Scientist: The target is a dodecin domain-containing protein from Nitrospirota: MNHVSKIITLVGESPNSWVEATANLIKAAQTSLHGITRVRVVEFDVKLADEKIDTYRVKAEVSFRVEK

The starting binder is a nanobody: EVQLVESGGGVVQPGRSLRLSCAASGFTISDYYMHWVRQAPGKGLEWIGNIIDEGITIYNPSLKSLVTISRDDSTNTLYLQMNSLRAEDTAIYYCARANENYVGYIGDYDYWGKGTLVTVSS

Co-folded model of the target and the binder:
């Protein structure tokens, strides 16, 4: 098997949850990346508006295969 | 001084293609994550896509089939190719600079261009 793994770091969000934010991040990545094998969450945070949670954000490393 | 200047907008017939340019000055475009964003009349901002490490591009899934983002490092210029344009693609198109690869939403951008208007009209 002749392939190389690459990692890129992406930031996604959702108004509802970190699970949905992660799903949104993966959907966006899939527009251009094939062979995604792992999504490693680096960081969760929330953005506040008027002292309430406005959005959930996720920063994640996406591992994918690049075939040679 | 950091500047982003969009160009290439105008009136275009439905079904046609258009390429927008974003000329960057005051920084090297390949050192940052560059985004395209648009705003249709009376609507909020919509993320189109970005270009990230080694020229990898990530798109809004709903626009993926319509757009292509590219970068020319020798001219420090970002491009947005749009195909099969429809009236709903009428918007002001902005390029923006970020320090993170925000995907699927409008992230925190430290510099914006002033925008270029695209009107799709028969």
């Amino acid at each position: 098997m002749n392939h190389v793994s690459k990692i890129i770091t992406l930031v996604g969000e959702s108004p509802n949850s970190w699970v949905e934010a992660t799903a949104n991040l993966i959907k966006a990545a899939q527009t251009s990346l094939h062979g995604i094998t792992r999504v490693r969450v680096v960081e969760f945070d929330v953005k506040l508006a008027d002292e309430k949670i406005d959005t959930y954000r996720v920063k994640a490393e996406v591992s994918f295969r690049v075939e040679k | 001084e950091v500047q982003l200047v969009e160009s290439g907008g105008g009136v275009v017939q439905p079904g046609r293609s258009l390429r927008l340019s974003c000329a960057a000055s005051g920084f090297t475009i390949s050192d940052y994550y560059m985004h395209w964003v648009r705003q249709a009349p009376g609507k909020g901002l919509e993320w189109i896509g970005n270009i990230i490490d080694e020229g990898i591009t990530i798109y809004n899934p709903s626009l993926k089939s319509l757009v292509t983002i590219s970068r020319d490092d020798s001219t420090n210029t970002l491009y947005l190719q749009m195909n099969s344009l429809r009236a709903e693609d009428t918007a002001i198109y902005y390029c923006a600079r970020a320090n993170e690869n925000y995907v699927g939403y409008i992230g925190d951008y430290d510099y914006w261009g002033k925008g270029t208007l695209v009107t799709v009209s028969s």

Where does it sit?

Colleague: Across the target's strands, around I8 to E13, and the helix running through N24 to S32. The nanobody's CDR3 pairs its backbone with target V11, while CDR2 and nearby framework residues meet the helix. Numbering is sequential along each chain and follows no antibody scheme. All structures and outcomes here are computed, with no experiment behind them.

Scientist: What does I56W do in the binder's CDR2?

Colleague: Predicted affinity falls sharply. The isoleucine only grazes target K6, I8, L33 and F64, and the tryptophan variant cannot be placed reliably. There may be too little room for the large ring, but that is an inference.

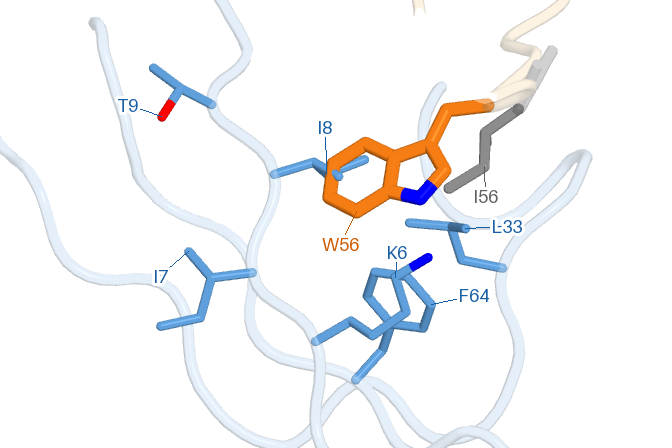
I56W is laid onto the earlier design's pose, with the old side chain gray, the new one orange and target residues including K6, I8, L33 and F64 blue. Only one of the repeated predictions is pictured each time, with dashes for its possible hydrogen bonds; the text follows the consensus of the predictions, so the two can differ.

Scientist: And E100Y, in CDR3?

Colleague: It lowers predicted affinity. The glutamate rests against target V11 and forms a salt bridge with target K59, whereas tyrosine finds no lasting contact. Losing the charge pair probably contributes.

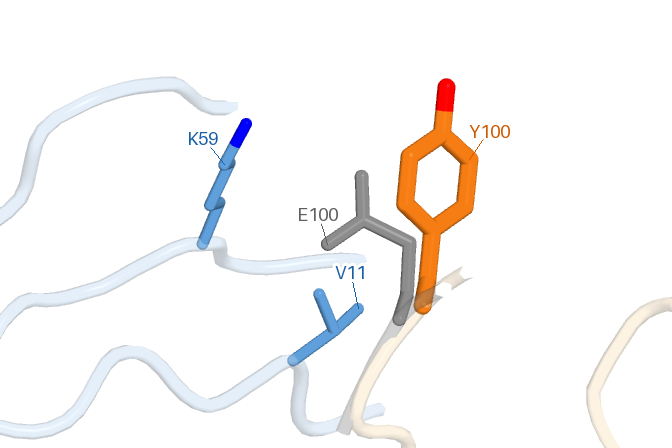
E100Y is shown with target V11 and K59.

Scientist: What about E100R?

Colleague: Predicted affinity falls here too. Arginine keeps the contact with target V11 but brings a positive charge near target R57 and K59. Binder I58 also trades target A29 for L10. Together, the two variants suggest that this basic patch prefers an acidic partner.

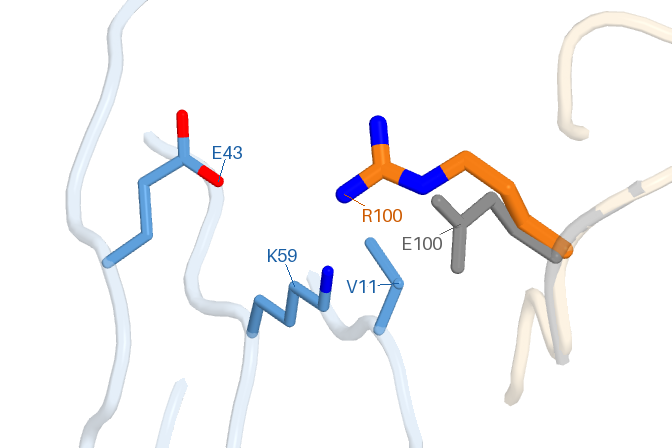
E100R appears beside target V11, E43 and K59.

Scientist: How does G104F fare, further along CDR3?

Colleague: The variant loses predicted affinity. Glycine lies lightly against target A28, while phenylalanine reaches target V11, and binder Y105 loses its packing against target G12. The loop may need glycine's small size or flexibility more than it needs another hydrophobic contact.

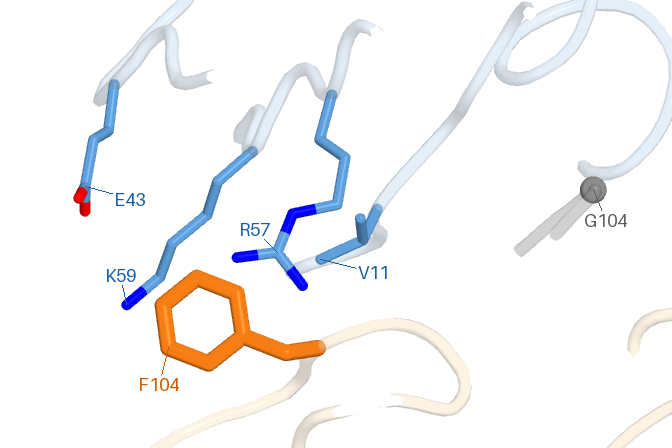
G104F is shown near target V11, R57 and K59, with the old binder laid onto the new pose.

Scientist: Back in CDR2, what happens with I56E?

Colleague: There is a large fall in predicted affinity, and no dependable pose emerges. Although target K6 could offer a charge partner, the isoleucine's other target neighbors, I8, L33 and F64, are hydrophobic. Taken with I56W, this suggests a spot suited to a nonpolar side chain of moderate size.

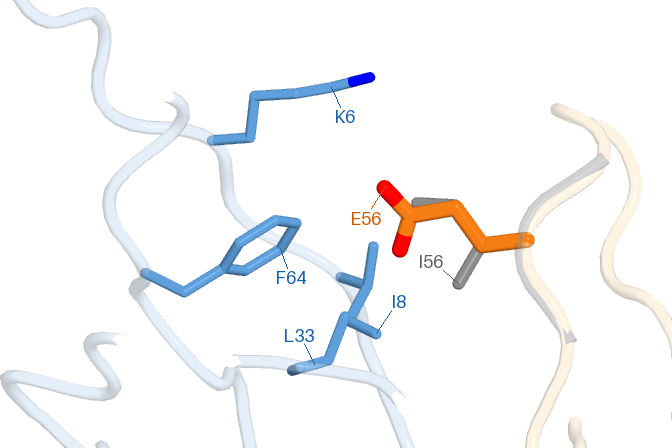
I56E is laid onto the earlier design's pose among target K6, I8, L33 and F64.

Scientist: What comes of I106H, in CDR3?

Colleague: Predicted affinity rises, and this variant replaces the starting sequence as the best design so far. Isoleucine has no stable target contact. Histidine makes backbone hydrogen bonds to target E13, K47 and R57, adds hydrogen bonds to E13, D54 and T55, and lies against E13 and T55. Its ring can both donate and accept hydrogen bonds, which plausibly suits this polar patch.

Other binder residues adjust. E100 gains packing against target K59, V103 loses it against target L25, and Y105 exchanges packing against target G12 and E13 for a backbone hydrogen bond to E13.

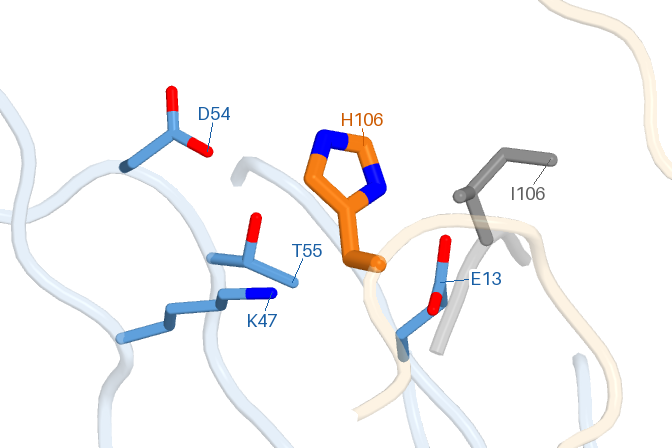
I106H is shown with target E13, K47, D54 and T55, with the old binder laid onto the new pose.

Scientist: With H106 in place, what does the neighboring Y105P do?

Colleague: It raises predicted affinity and is carried forward. The tyrosine's backbone hydrogen bond to target E13 gives way to a faint contact, while binder framework residue W47 gains packing against target A28. The local contacts don't explain the gain. Proline restricts the backbone, so it may hold the loop in a useful shape.

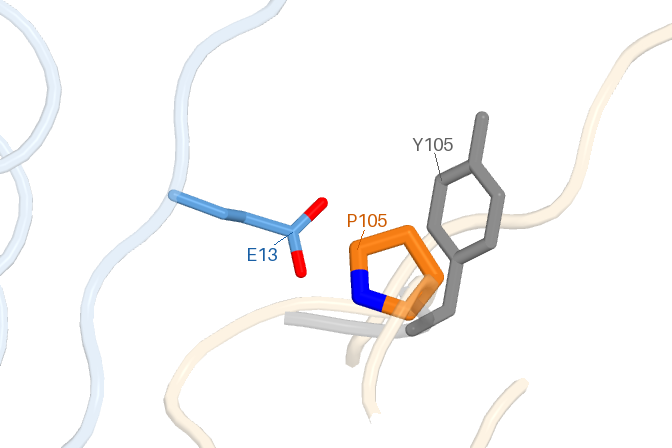
Y105P is shown next to target E13.

Scientist: How about Y59D, in CDR2?

Colleague: Predicted affinity stays about level, so Y59 remains. Aspartate gives up the tyrosine's packing against target T31 but keeps the backbone hydrogen bond to it. The ring appears to add little.

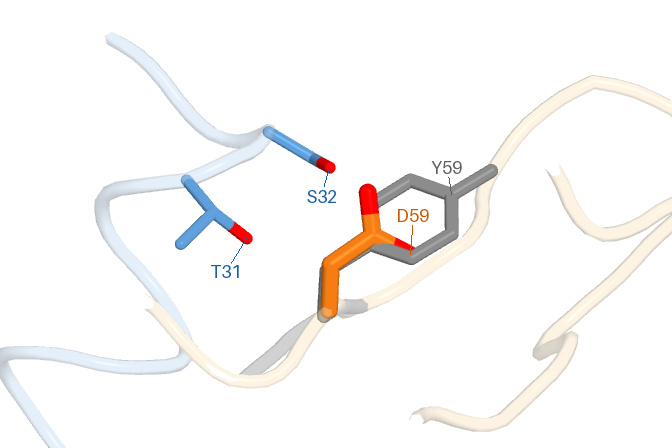
Y59D appears with target T31 and S32.

Scientist: And the CDR3 mutation N101E?

Colleague: Predicted affinity falls steeply. Asparagine hydrogen bonds to the backbone of target T9 and lies against L10. Glutamate touches both and keeps the backbone pairing with target V11, but loses the bond to T9. Binder I52 also loses contact with target I8, and binder G107 loses its backbone hydrogen bond to target K47. A longer, charged side chain may fit poorly against this strand.

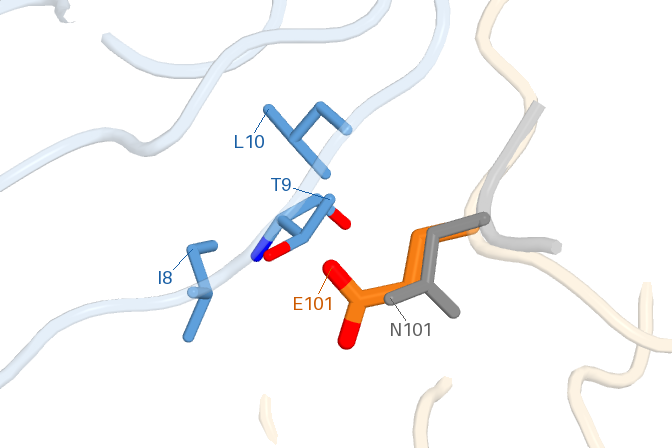
N101E is shown alongside target I8, T9 and L10.

Scientist: What is the effect of I58S, in CDR2?

Colleague: A large drop in predicted affinity. Isoleucine nestles against target A28, A29 and L33, at the end of the helix, whereas serine only skims A28. The contacts from binder P61 to target A28 and binder G107 to target K47 also disappear. A small polar group probably cannot cover this hydrophobic patch.

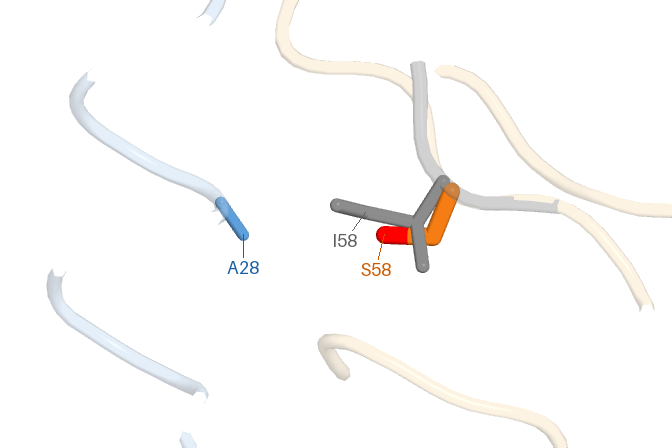
I58S is shown by target A28, with the old binder laid onto the new pose.

Scientist: What does V103Y do in CDR3?

Colleague: Predicted affinity falls far below that of the best design so far. Valine pairs its backbone with target V11 and tucks between target L10 and the helix around A28. With tyrosine the binder's placement is uncertain, possibly because the ring is too bulky for that space.

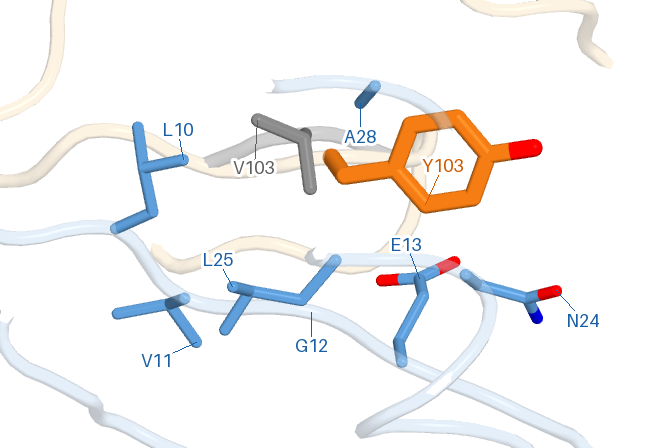
V103Y is shown among target residues including L10, V11, L25 and A28.

Scientist: Returning to binder position 59, what about Y59S?

Colleague: Predicted affinity is essentially unchanged, and tyrosine is kept. Like aspartate, serine preserves the backbone hydrogen bond to target T31 without the packing. This position seems to work mainly through its backbone.

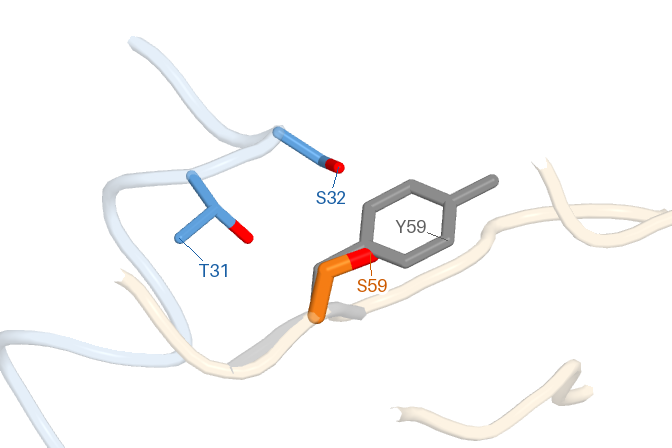
Y59S appears beside target T31 and S32.

Scientist: And E54D, also in CDR2?

Colleague: It makes no clear difference to predicted affinity, so E54 stays. Either acid forms the salt bridge with target K6, whose flexible side chain can presumably accommodate the shorter reach.

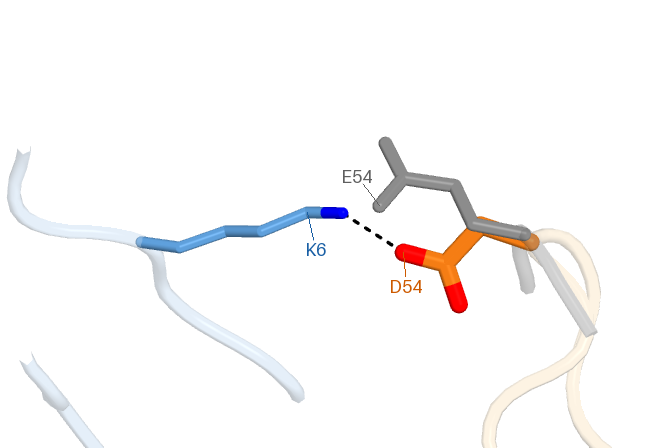
E54D is shown with target K6.

Scientist: How does D108S turn out, in CDR3?

Colleague: Predicted affinity falls. Aspartate forms salt bridges with target K47 and R57, while serine scarcely reaches R57. The backbone hydrogen bond from binder G107 to target K47 goes as well. As at binder position 100, negative charge seems to suit these basic strand residues.

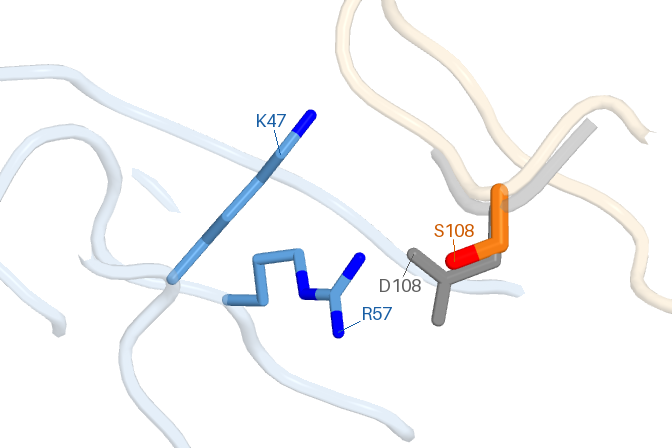
D108S appears with target K47 and R57.

Scientist: What happens with N101A?

Colleague: Predicted affinity rises, making this the best design so far. Alanine retains the backbone pairing with target V11 but gives up the hydrogen bond to T9 and the packing against L10. Binder I58 also loses contact with target L33. These losses don't account for an improvement. Given the glutamate result, a small, uncharged side chain may simply sit more easily where the backbones meet.

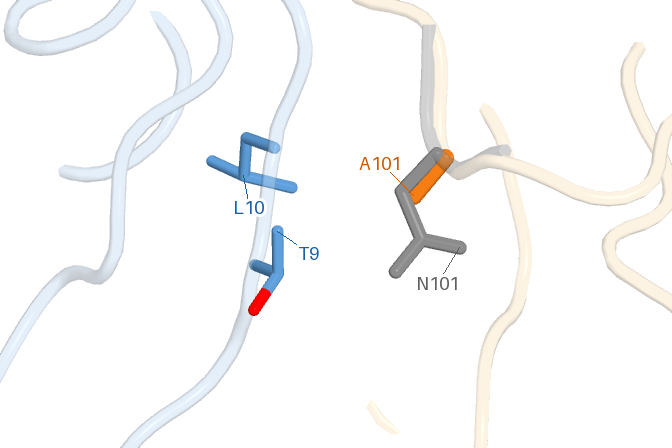
N101A is shown near target T9 and L10.

Scientist: And V103Y, now with A101 present?

Colleague: Again predicted affinity falls heavily. This time there is a pose to read: tyrosine keeps the backbone pairing with target V11 and the contact with A28, but leaves L10 for G12 and N24. Binder A101 picks up target L10. The new contacts evidently don't compensate, which supports the idea that compact valine fits better between strand and helix.

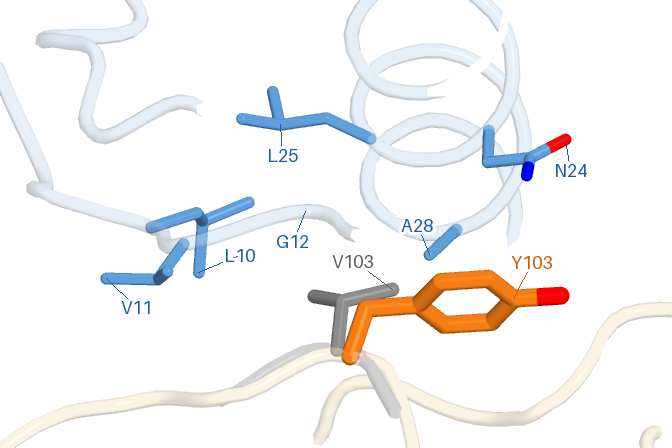
V103Y is shown with target L10, V11, G12, N24, L25 and A28.

Scientist: Which design is best overall?

Colleague: The one carrying I106H, Y105P and N101A, all in CDR3. Its predicted affinity is far above that of the start, and its interface is modelled with confidence. Its sequence is: EVQLVESGGGVVQPGRSLRLSCAASGFTISDYYMHWVRQAPGKGLEWIGNIIDEGITIYNPSLKSLVTISRDDSTNTLYLQMNSLRAEDTAIYYCARANEAYVGPHGDYDYWGKGTLVTVSS

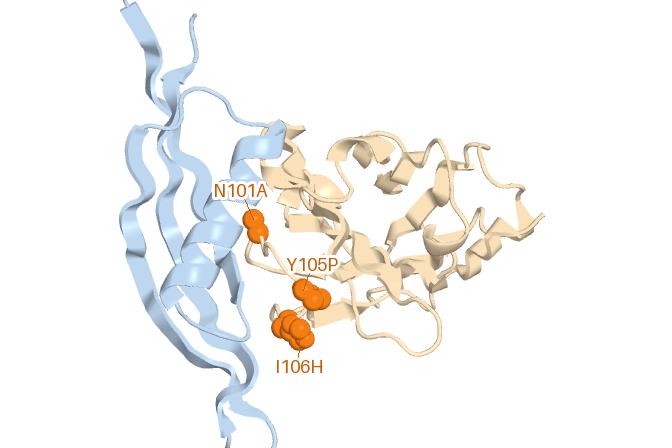
The whole final complex shows the target in pale blue and the binder in pale orange, with the side chains changed by N101A, Y105P and I106H as orange spheres.

Scientist: So what does this target want from a binder?

Colleague: The predictions favor a CDR3 whose backbone pairs with target V11, with a small residue at binder position 101 and compact, hydrophobic valine at 103. They favor glycine at 104, proline at 105 and histidine at 106, facing the polar patch around target E13 and T55. Acids are preferred at binder 100 and 108, opposite target K59, K47 and R57.

In CDR2, they favor isoleucine at 56 and at 58, where it covers target A28 and A29. Either acid serves at 54, and 59 tolerates smaller side chains that keep its backbone hydrogen bond. They argue against bulky aromatics at binder 56, 103 and 104, glutamate at 56 or 101, a small polar residue at 58, and removing or reversing the negative charges that CDR3 presents to the target's basic strands.